The DUF6894 domain-containing protein from Neorhizobium poses a problem of mixed chemistry. A strand bearing aromatic side chains lies beside a polar, acidic turn, so a binder has to cover nonpolar surface while finding partners for the polar groups it shields from water. The binder here is an antibody Fv, with residues numbered sequentially along each chain. All structures and effects on binding come from computation, not experiment.

Target sequence: MKFFLHVDEQRGLIHDVEGIDFPSVEKAVLETFFGMRDIAADCLRSGEELTLKAIAIADETGFVFATITSHDVLQGLFPTFS

Starting design: VH: EVQLVESGGGLIQPGGSLRLSCVVSGFTVSDHYMSWIRQAPGKGLEWVSVIGTNGSTFYADSVKGRFTISRDSSQNTLYLQMNSLRAEDTAVYYCARQDKLIDAWGQGTLVTVSS VL: DIQMTQSPSPLSASVGDRVTITCQASQDILFYLNWYQQKPGKAPKLLIHDSSSLQAGVPSRFSGSGSGTDFTFTISSLQPEDIATYYCQQRNNVRRTFGGGTKVEIK

At the start, heavy-chain Y33, V50, F58 and Q98 gather around target F63 and F65, while light-chain CDR-L3 makes hydrogen bonds along the target from G62 to T67. Each candidate is made from the current lead, initially this design, and compared with it.

Engineered into the starting design, heavy-chain D99F + light-chain L30N is predicted to loosen binding sharply. Heavy-chain D99 rests against target T61, and light-chain L30 against target A54 and T67. The candidate has no reliable pose, so its new contacts are unknown. A bulky ring may fit the polar turn poorly, and asparagine offers less nonpolar surface than leucine. Neither change is kept.

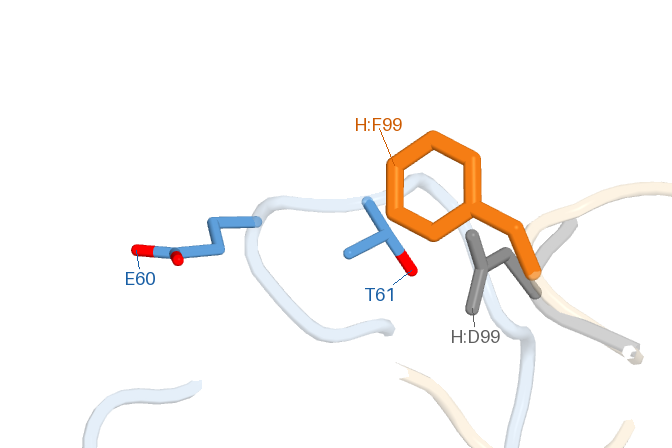
Heavy-chain D99F is overlaid on the parent design's pose near target E60 and T61, with the old side chain gray, the new one orange and target residues blue. Only one of the repeated predictions is pictured each time, with dashes for its possible hydrogen bonds; the text follows the consensus of the predictions, so the two can differ.

What is modeled next is light-chain L30A + N92H, and it appears to impair binding severely. In the lead, light-chain L30 touches target A54 and T67, and light-chain N92 both touches and hydrogen-bonds to that same threonine. Alanine shortens one side chain while histidine enlarges the other, which could upset the fit around target T67. No dependable pose emerges to confirm this, and the lead stands.

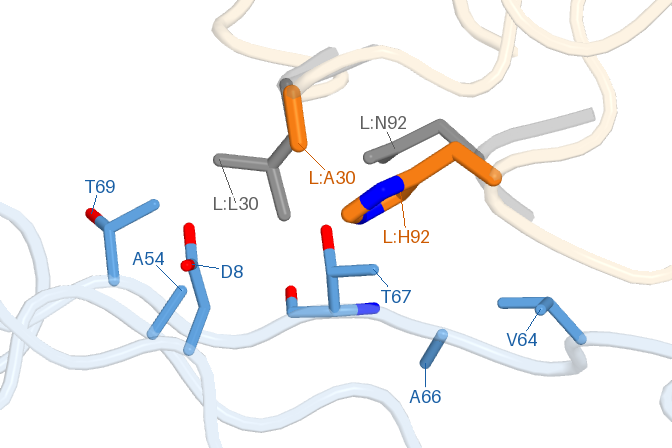
Light-chain L30A + N92H is overlaid on the parent's pose near target A54, A66, T67 and T69.

In this binder, heavy-chain Y33T + light-chain S53N boosts predicted binding. Heavy-chain Y33 lies across target D59, F63 and F65. Threonine keeps the hydrogen bond to target D59 and the contact with F63, offering a hydroxyl on a much smaller frame. Heavy-chain T53 and K64 gain hydrogen bonds to target E60 and S82, respectively, and heavy-chain N54 reaches target M1. In exchange, light-chain Y32 loses target V64, and light-chain R91 loses its bond to the target G62 backbone.

The smaller residue plausibly lets the heavy chain settle closer. Light-chain position 53 has no lasting target contact before or after, though its contribution is not tested separately. Both changes enter the current lead.

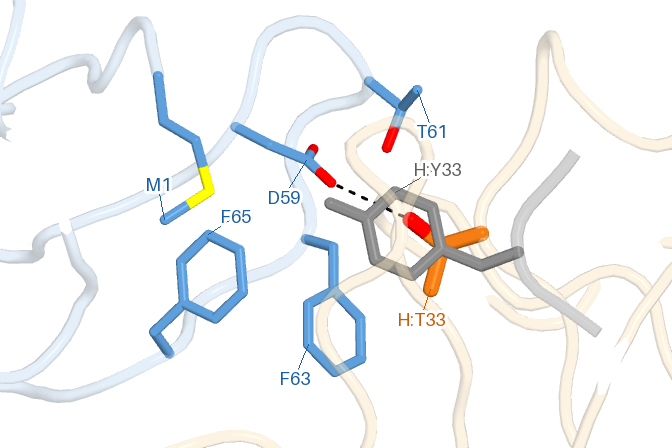
Heavy-chain Y33T is shown with target M1, D59, T61, F63 and F65.

If you make heavy-chain F58Y + Y59R, predicted binding drops steeply. Heavy-chain F58, in CDR-H2, sits against target V25, F65 and F81, whereas heavy-chain Y59 has no stable target contact. An added hydroxyl could be costly in that nonpolar patch, but the candidate cannot be placed with confidence, and the arginine may also matter. The pair is dropped.

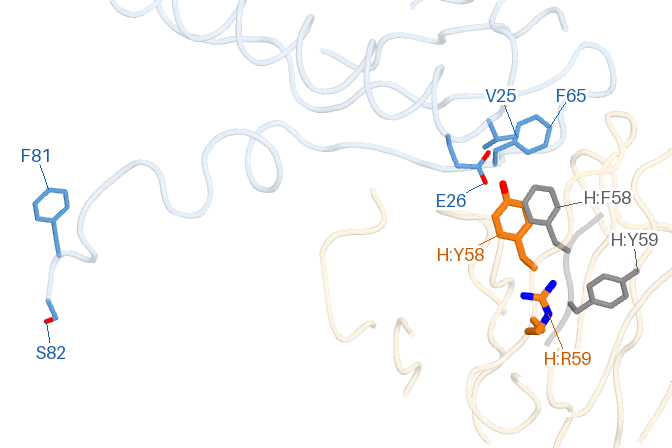
Heavy-chain F58Y + Y59R is shown with target V25, E26, F65, F81 and S82.

Against the current lead, light-chain Y32I + N92R is predicted to give a much poorer binder. Both original residues touch target T67, and light-chain N92 also hydrogen-bonds to it. A long, charged arginine may be hard to house so near the strand, although the modeled complex is too uncertain to show it. The lead is unchanged.

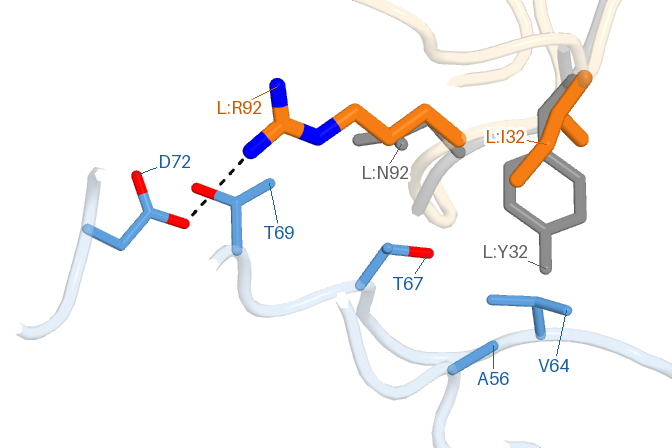
Light-chain Y32I + N92R is shown with target A56, V64, T67, T69 and D72.

Built into the current lead, heavy-chain F58H + light-chain Y32F greatly loosens computed binding and is set aside. Histidine brings a smaller, more polar ring to the position facing target V25, F65 and F81, while the light-chain change removes a hydroxyl from a residue touching target T67. The first seems the greater chemical mismatch, but there is no trustworthy pose to inspect.

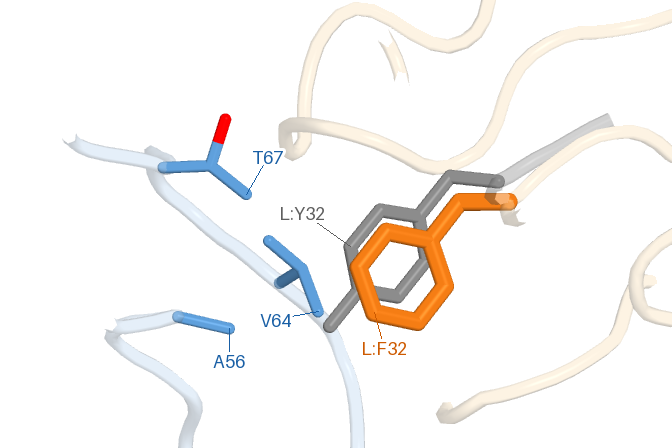
Light-chain Y32F is overlaid on the parent's pose near target A56, V64 and T67.

The next modeled pair, heavy-chain F58L + light-chain Y32S, appears to impair binding badly and is not kept. Leucine remains nonpolar but lacks a flat ring to set against target F65 and F81, and serine removes most of the side chain that meets target T67. Lost packing at either site could explain why no clear pose forms.

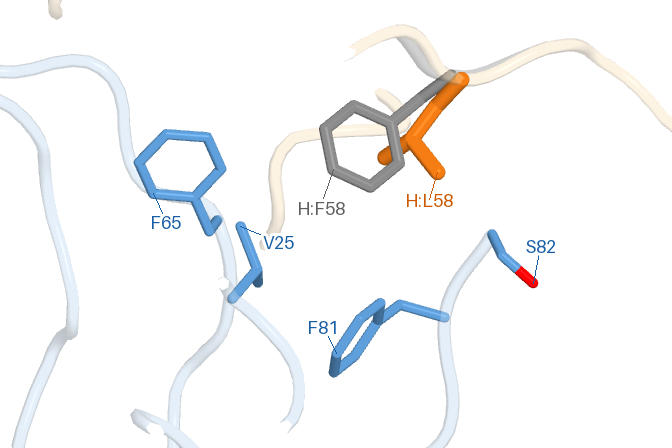
Heavy-chain F58L is overlaid on the parent's pose near target V25, F65, F81 and S82.

In the current lead, heavy-chain Y59E + light-chain Y32M improves predicted binding. Where light-chain Y32 leans on target T67, the flexible methionine only brushes target A56, V64 and T67. Heavy-chain position 59 has no persistent target contact with either side chain. These contacts do not explain the gain, but the result shows that the model requires neither tyrosine. Both changes are carried forward.

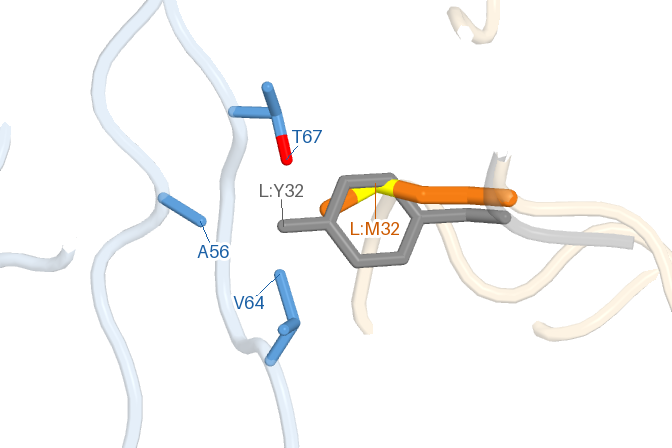
Light-chain Y32M is shown with target A56, V64 and T67.

If you introduce heavy-chain F58Y + K100P, expected binding goes far down. In the lead, heavy-chain F58 meets target V25 and F65, while heavy-chain K100 in CDR-H3 touches target G62 and shares a backbone hydrogen bond with target T61. Proline restricts the backbone and has no amide hydrogen, so it could disturb that pairing, besides any cost of the tyrosine hydroxyl. The pose is unresolved, and the lead stays.

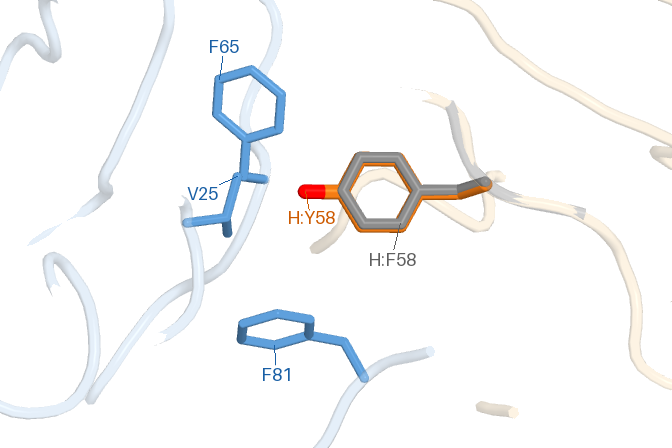
Heavy-chain F58Y is overlaid on the parent's pose near target V25, F65 and F81.

Compared with the current lead, heavy-chain T33Q + N54L is predicted to bind far more weakly. Heavy-chain T33 now hydrogen-bonds to target D59 and T61 and touches F63, and heavy-chain N54 lies against target M1. Glutamine may carry its polar group too far out to reproduce those bonds, though leucine's part is unknown. The candidate lacks a credible pose and is discarded.

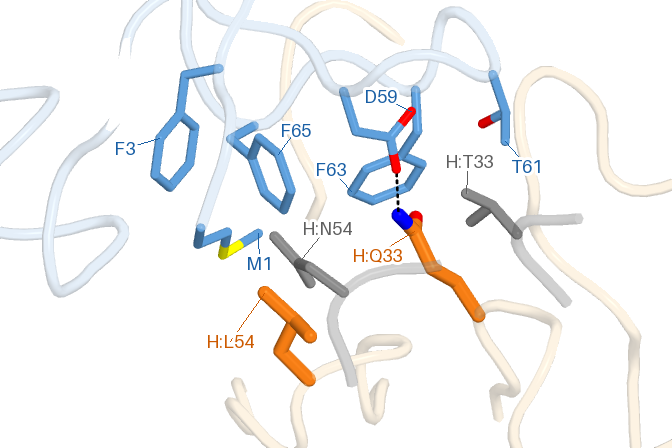
Heavy-chain T33Q + N54L is shown with target M1, D59, T61 and F63.

Engineered into the current lead, heavy-chain D31S + light-chain N92V loosens modeled binding by a wide margin. Heavy-chain position 31 loses a glancing contact with target T61. The backbone hydrogen bonds from light-chain N92 to target T67 disappear, and the antibody adopts a different pose, with the valine against target E26 and V29. This suggests that the new packing is a poor substitute for pairing with the strand. Neither change is retained.

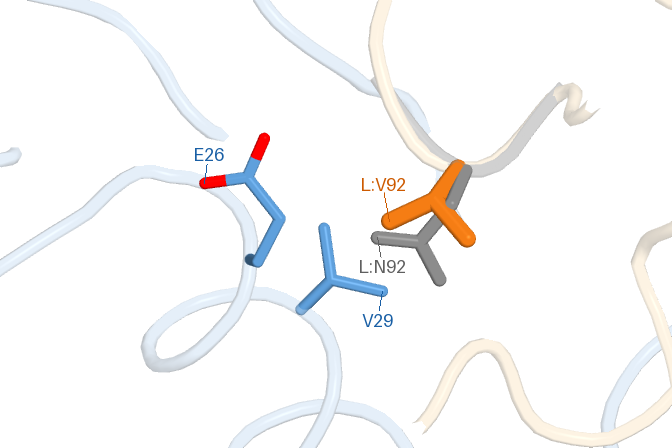
Light-chain N92V is shown near target E26 and V29, with the parent binder overlaid on the candidate's pose.

When heavy-chain T53E + F58T is modeled, it appears to weaken binding drastically. Heavy-chain T53 touches and hydrogen-bonds to target E60, so glutamate there would probably bring like charges together. Threonine at heavy-chain 58 also gives up the ring covering target V25 and F65. With no convincing pose, either cause is possible, and the lead holds.

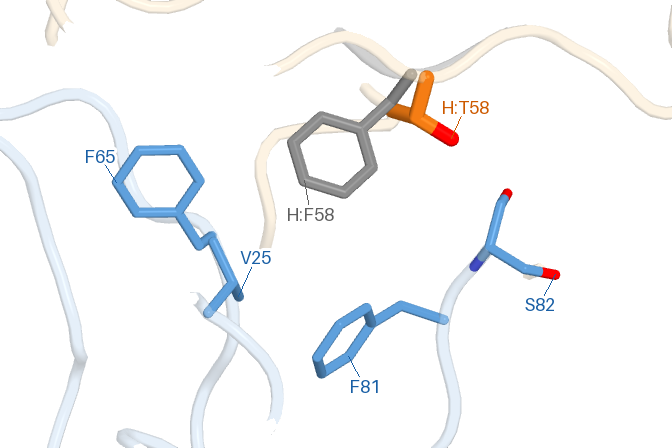
Heavy-chain F58T is overlaid on the parent's pose near target V25, F65, F81 and S82.

In this binder, heavy-chain T33Y + T53R reduces predicted binding. The restored tyrosine hydrogen-bonds to target D59 but not T61, and the arginine forms a salt bridge with target E60. Light-chain L30 and M32 gain packing on the target. However, heavy-chain N54 leaves target M1, and heavy-chain D99 and K100 lose their hold on target T61. The larger side chains seem to tip the antibody toward its light chain, at a cost the salt bridge does not repay. The pair is not adopted.

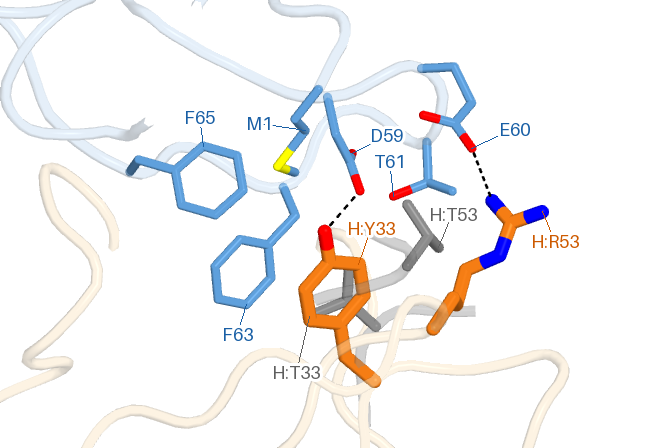
Heavy-chain T33Y + T53R is shown with target M1, D59, E60, T61 and F63.

If you make heavy-chain F58G + light-chain V94N, computed binding falls sharply. Glycine removes the side chain that meets target V25 and F65. Light-chain V94 nestles against target F63 and F65 while pairing with the F65 backbone, and asparagine would put a polar amide beside those rings. Both changes probably erode the same nonpolar cluster. No well-defined complex results, and the lead remains.

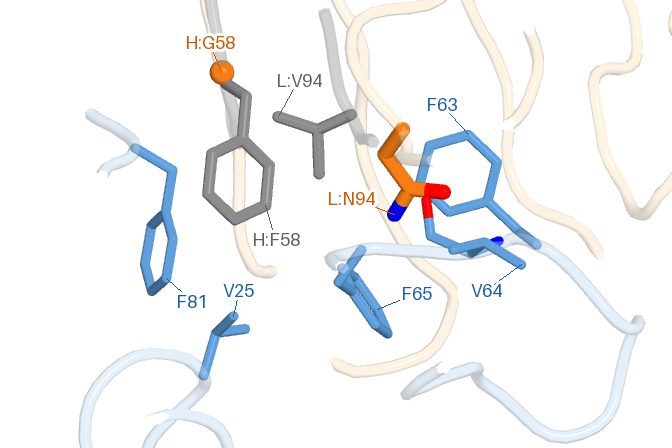
Heavy-chain F58G + light-chain V94N is overlaid on the parent's pose near target V25, F63, F65 and F81.

Against the current lead, heavy-chain G52L + T53I is predicted to leave a far poorer binder. Heavy-chain G52 just grazes target D59, so there may be little room for leucine, and isoleucine lacks the hydroxyl that heavy-chain T53 can offer target E60. Nonpolar bulk seems ill suited to this acidic turn, though the candidate's placement is uncertain. Both changes are dropped.

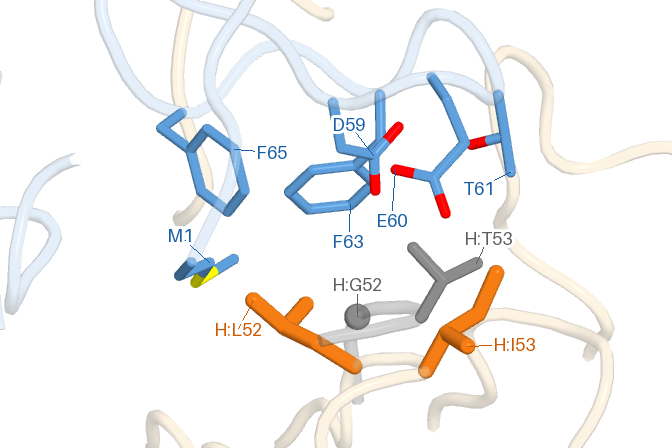
Heavy-chain G52L + T53I is shown with target M1, D59, E60 and T61.

Introduced into the current lead, light-chain N92S + R95P tightens predicted binding. Serine preserves the backbone hydrogen bonds that light-chain N92 makes to target T67, and proline gives up only a faint touch on target S82. The new contacts appear in CDR-H2: the heavy-chain T53 backbone bonds to target D59, heavy-chain N54 bonds to the target K2 backbone, and heavy-chain S56 meets target F65. A less bulky, stiffer CDR-L3 may let the whole antibody seat better, but neither change can be credited alone. This candidate becomes the current lead.

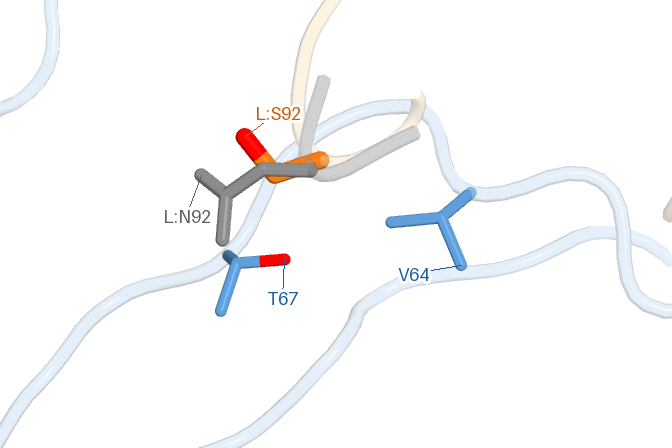
Light-chain N92S is shown with target V64 and T67.

What is modeled in this case is light-chain N93D + R96L, and it appears to leave binding about the same. Light-chain N93 only skims target V64 through T67, whereas aspartate sits against target A66 and hydrogen-bonds to the T67 backbone. Leucine keeps the contact of light-chain R96 with target F63 but loses its bond to the target V64 backbone. Gain and loss may cancel, and the pair is not carried forward.

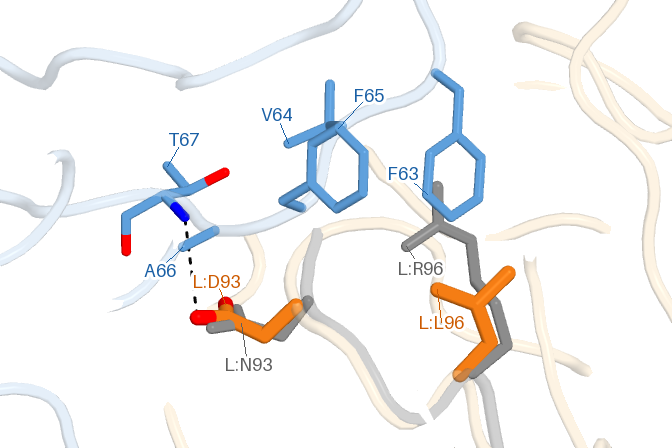
Light-chain N93D + R96L is shown with target F63, V64, F65, A66 and T67.

The best design overall carries heavy-chain Y33T + Y59E and light-chain Y32M + S53N + N92S + R95P. It is predicted to bind far better than the start, with a confidently modeled interface.

Final design: VH: EVQLVESGGGLIQPGGSLRLSCVVSGFTVSDHTMSWIRQAPGKGLEWVSVIGTNGSTFEADSVKGRFTISRDSSQNTLYLQMNSLRAEDTAVYYCARQDKLIDAWGQGTLVTVSS VL: DIQMTQSPSPLSASVGDRVTITCQASQDILFMLNWYQQKPGKAPKLLIHDSSNLQAGVPSRFSGSGSGTDFTFTISSLQPEDIATYYCQQRSNVPRTFGGGTKVEIK

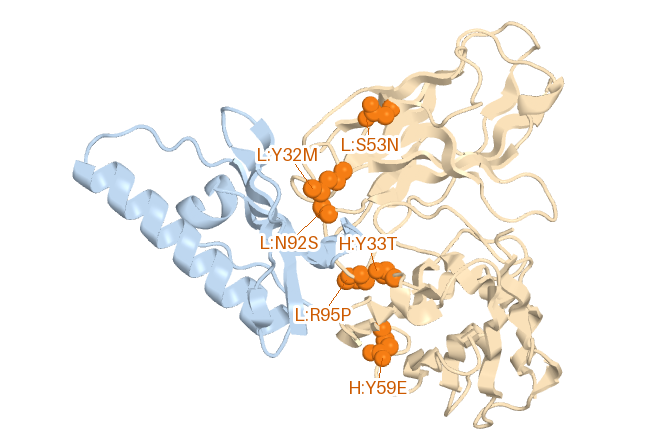
The whole final complex is shown with the target pale blue, the binder pale orange and the side chains that differ from the start as orange spheres.

The predictions favor nonpolar cover for target F63 and F65, supplied by heavy-chain V50 and F58 and light-chain V94, with heavy-chain Q98 and light-chain R96 also lying against target F63. Phenylalanine is the safest choice at heavy-chain 58: every candidate replacing it fares far worse, although each also carries another change. Along the strand, the favored arrangement pairs the backbones of light-chain 92 and 94 with target T67 and F65. Small, polar serine or asparagine suits light-chain 92, and light-chain 32 need not be aromatic.

At the target's D59 to T61 turn, the models prefer compact residues, with threonine at heavy-chain 33 and 53 and glycine at 52, while asparagine at heavy-chain 54 reaches the target's N-terminus. As far as paired changes can show, the predictions argue against bulk or added negative charge at heavy-chain positions facing that turn, polar replacements at heavy-chain 58 or light-chain 94, and large or beta-branched side chains at light-chain 92.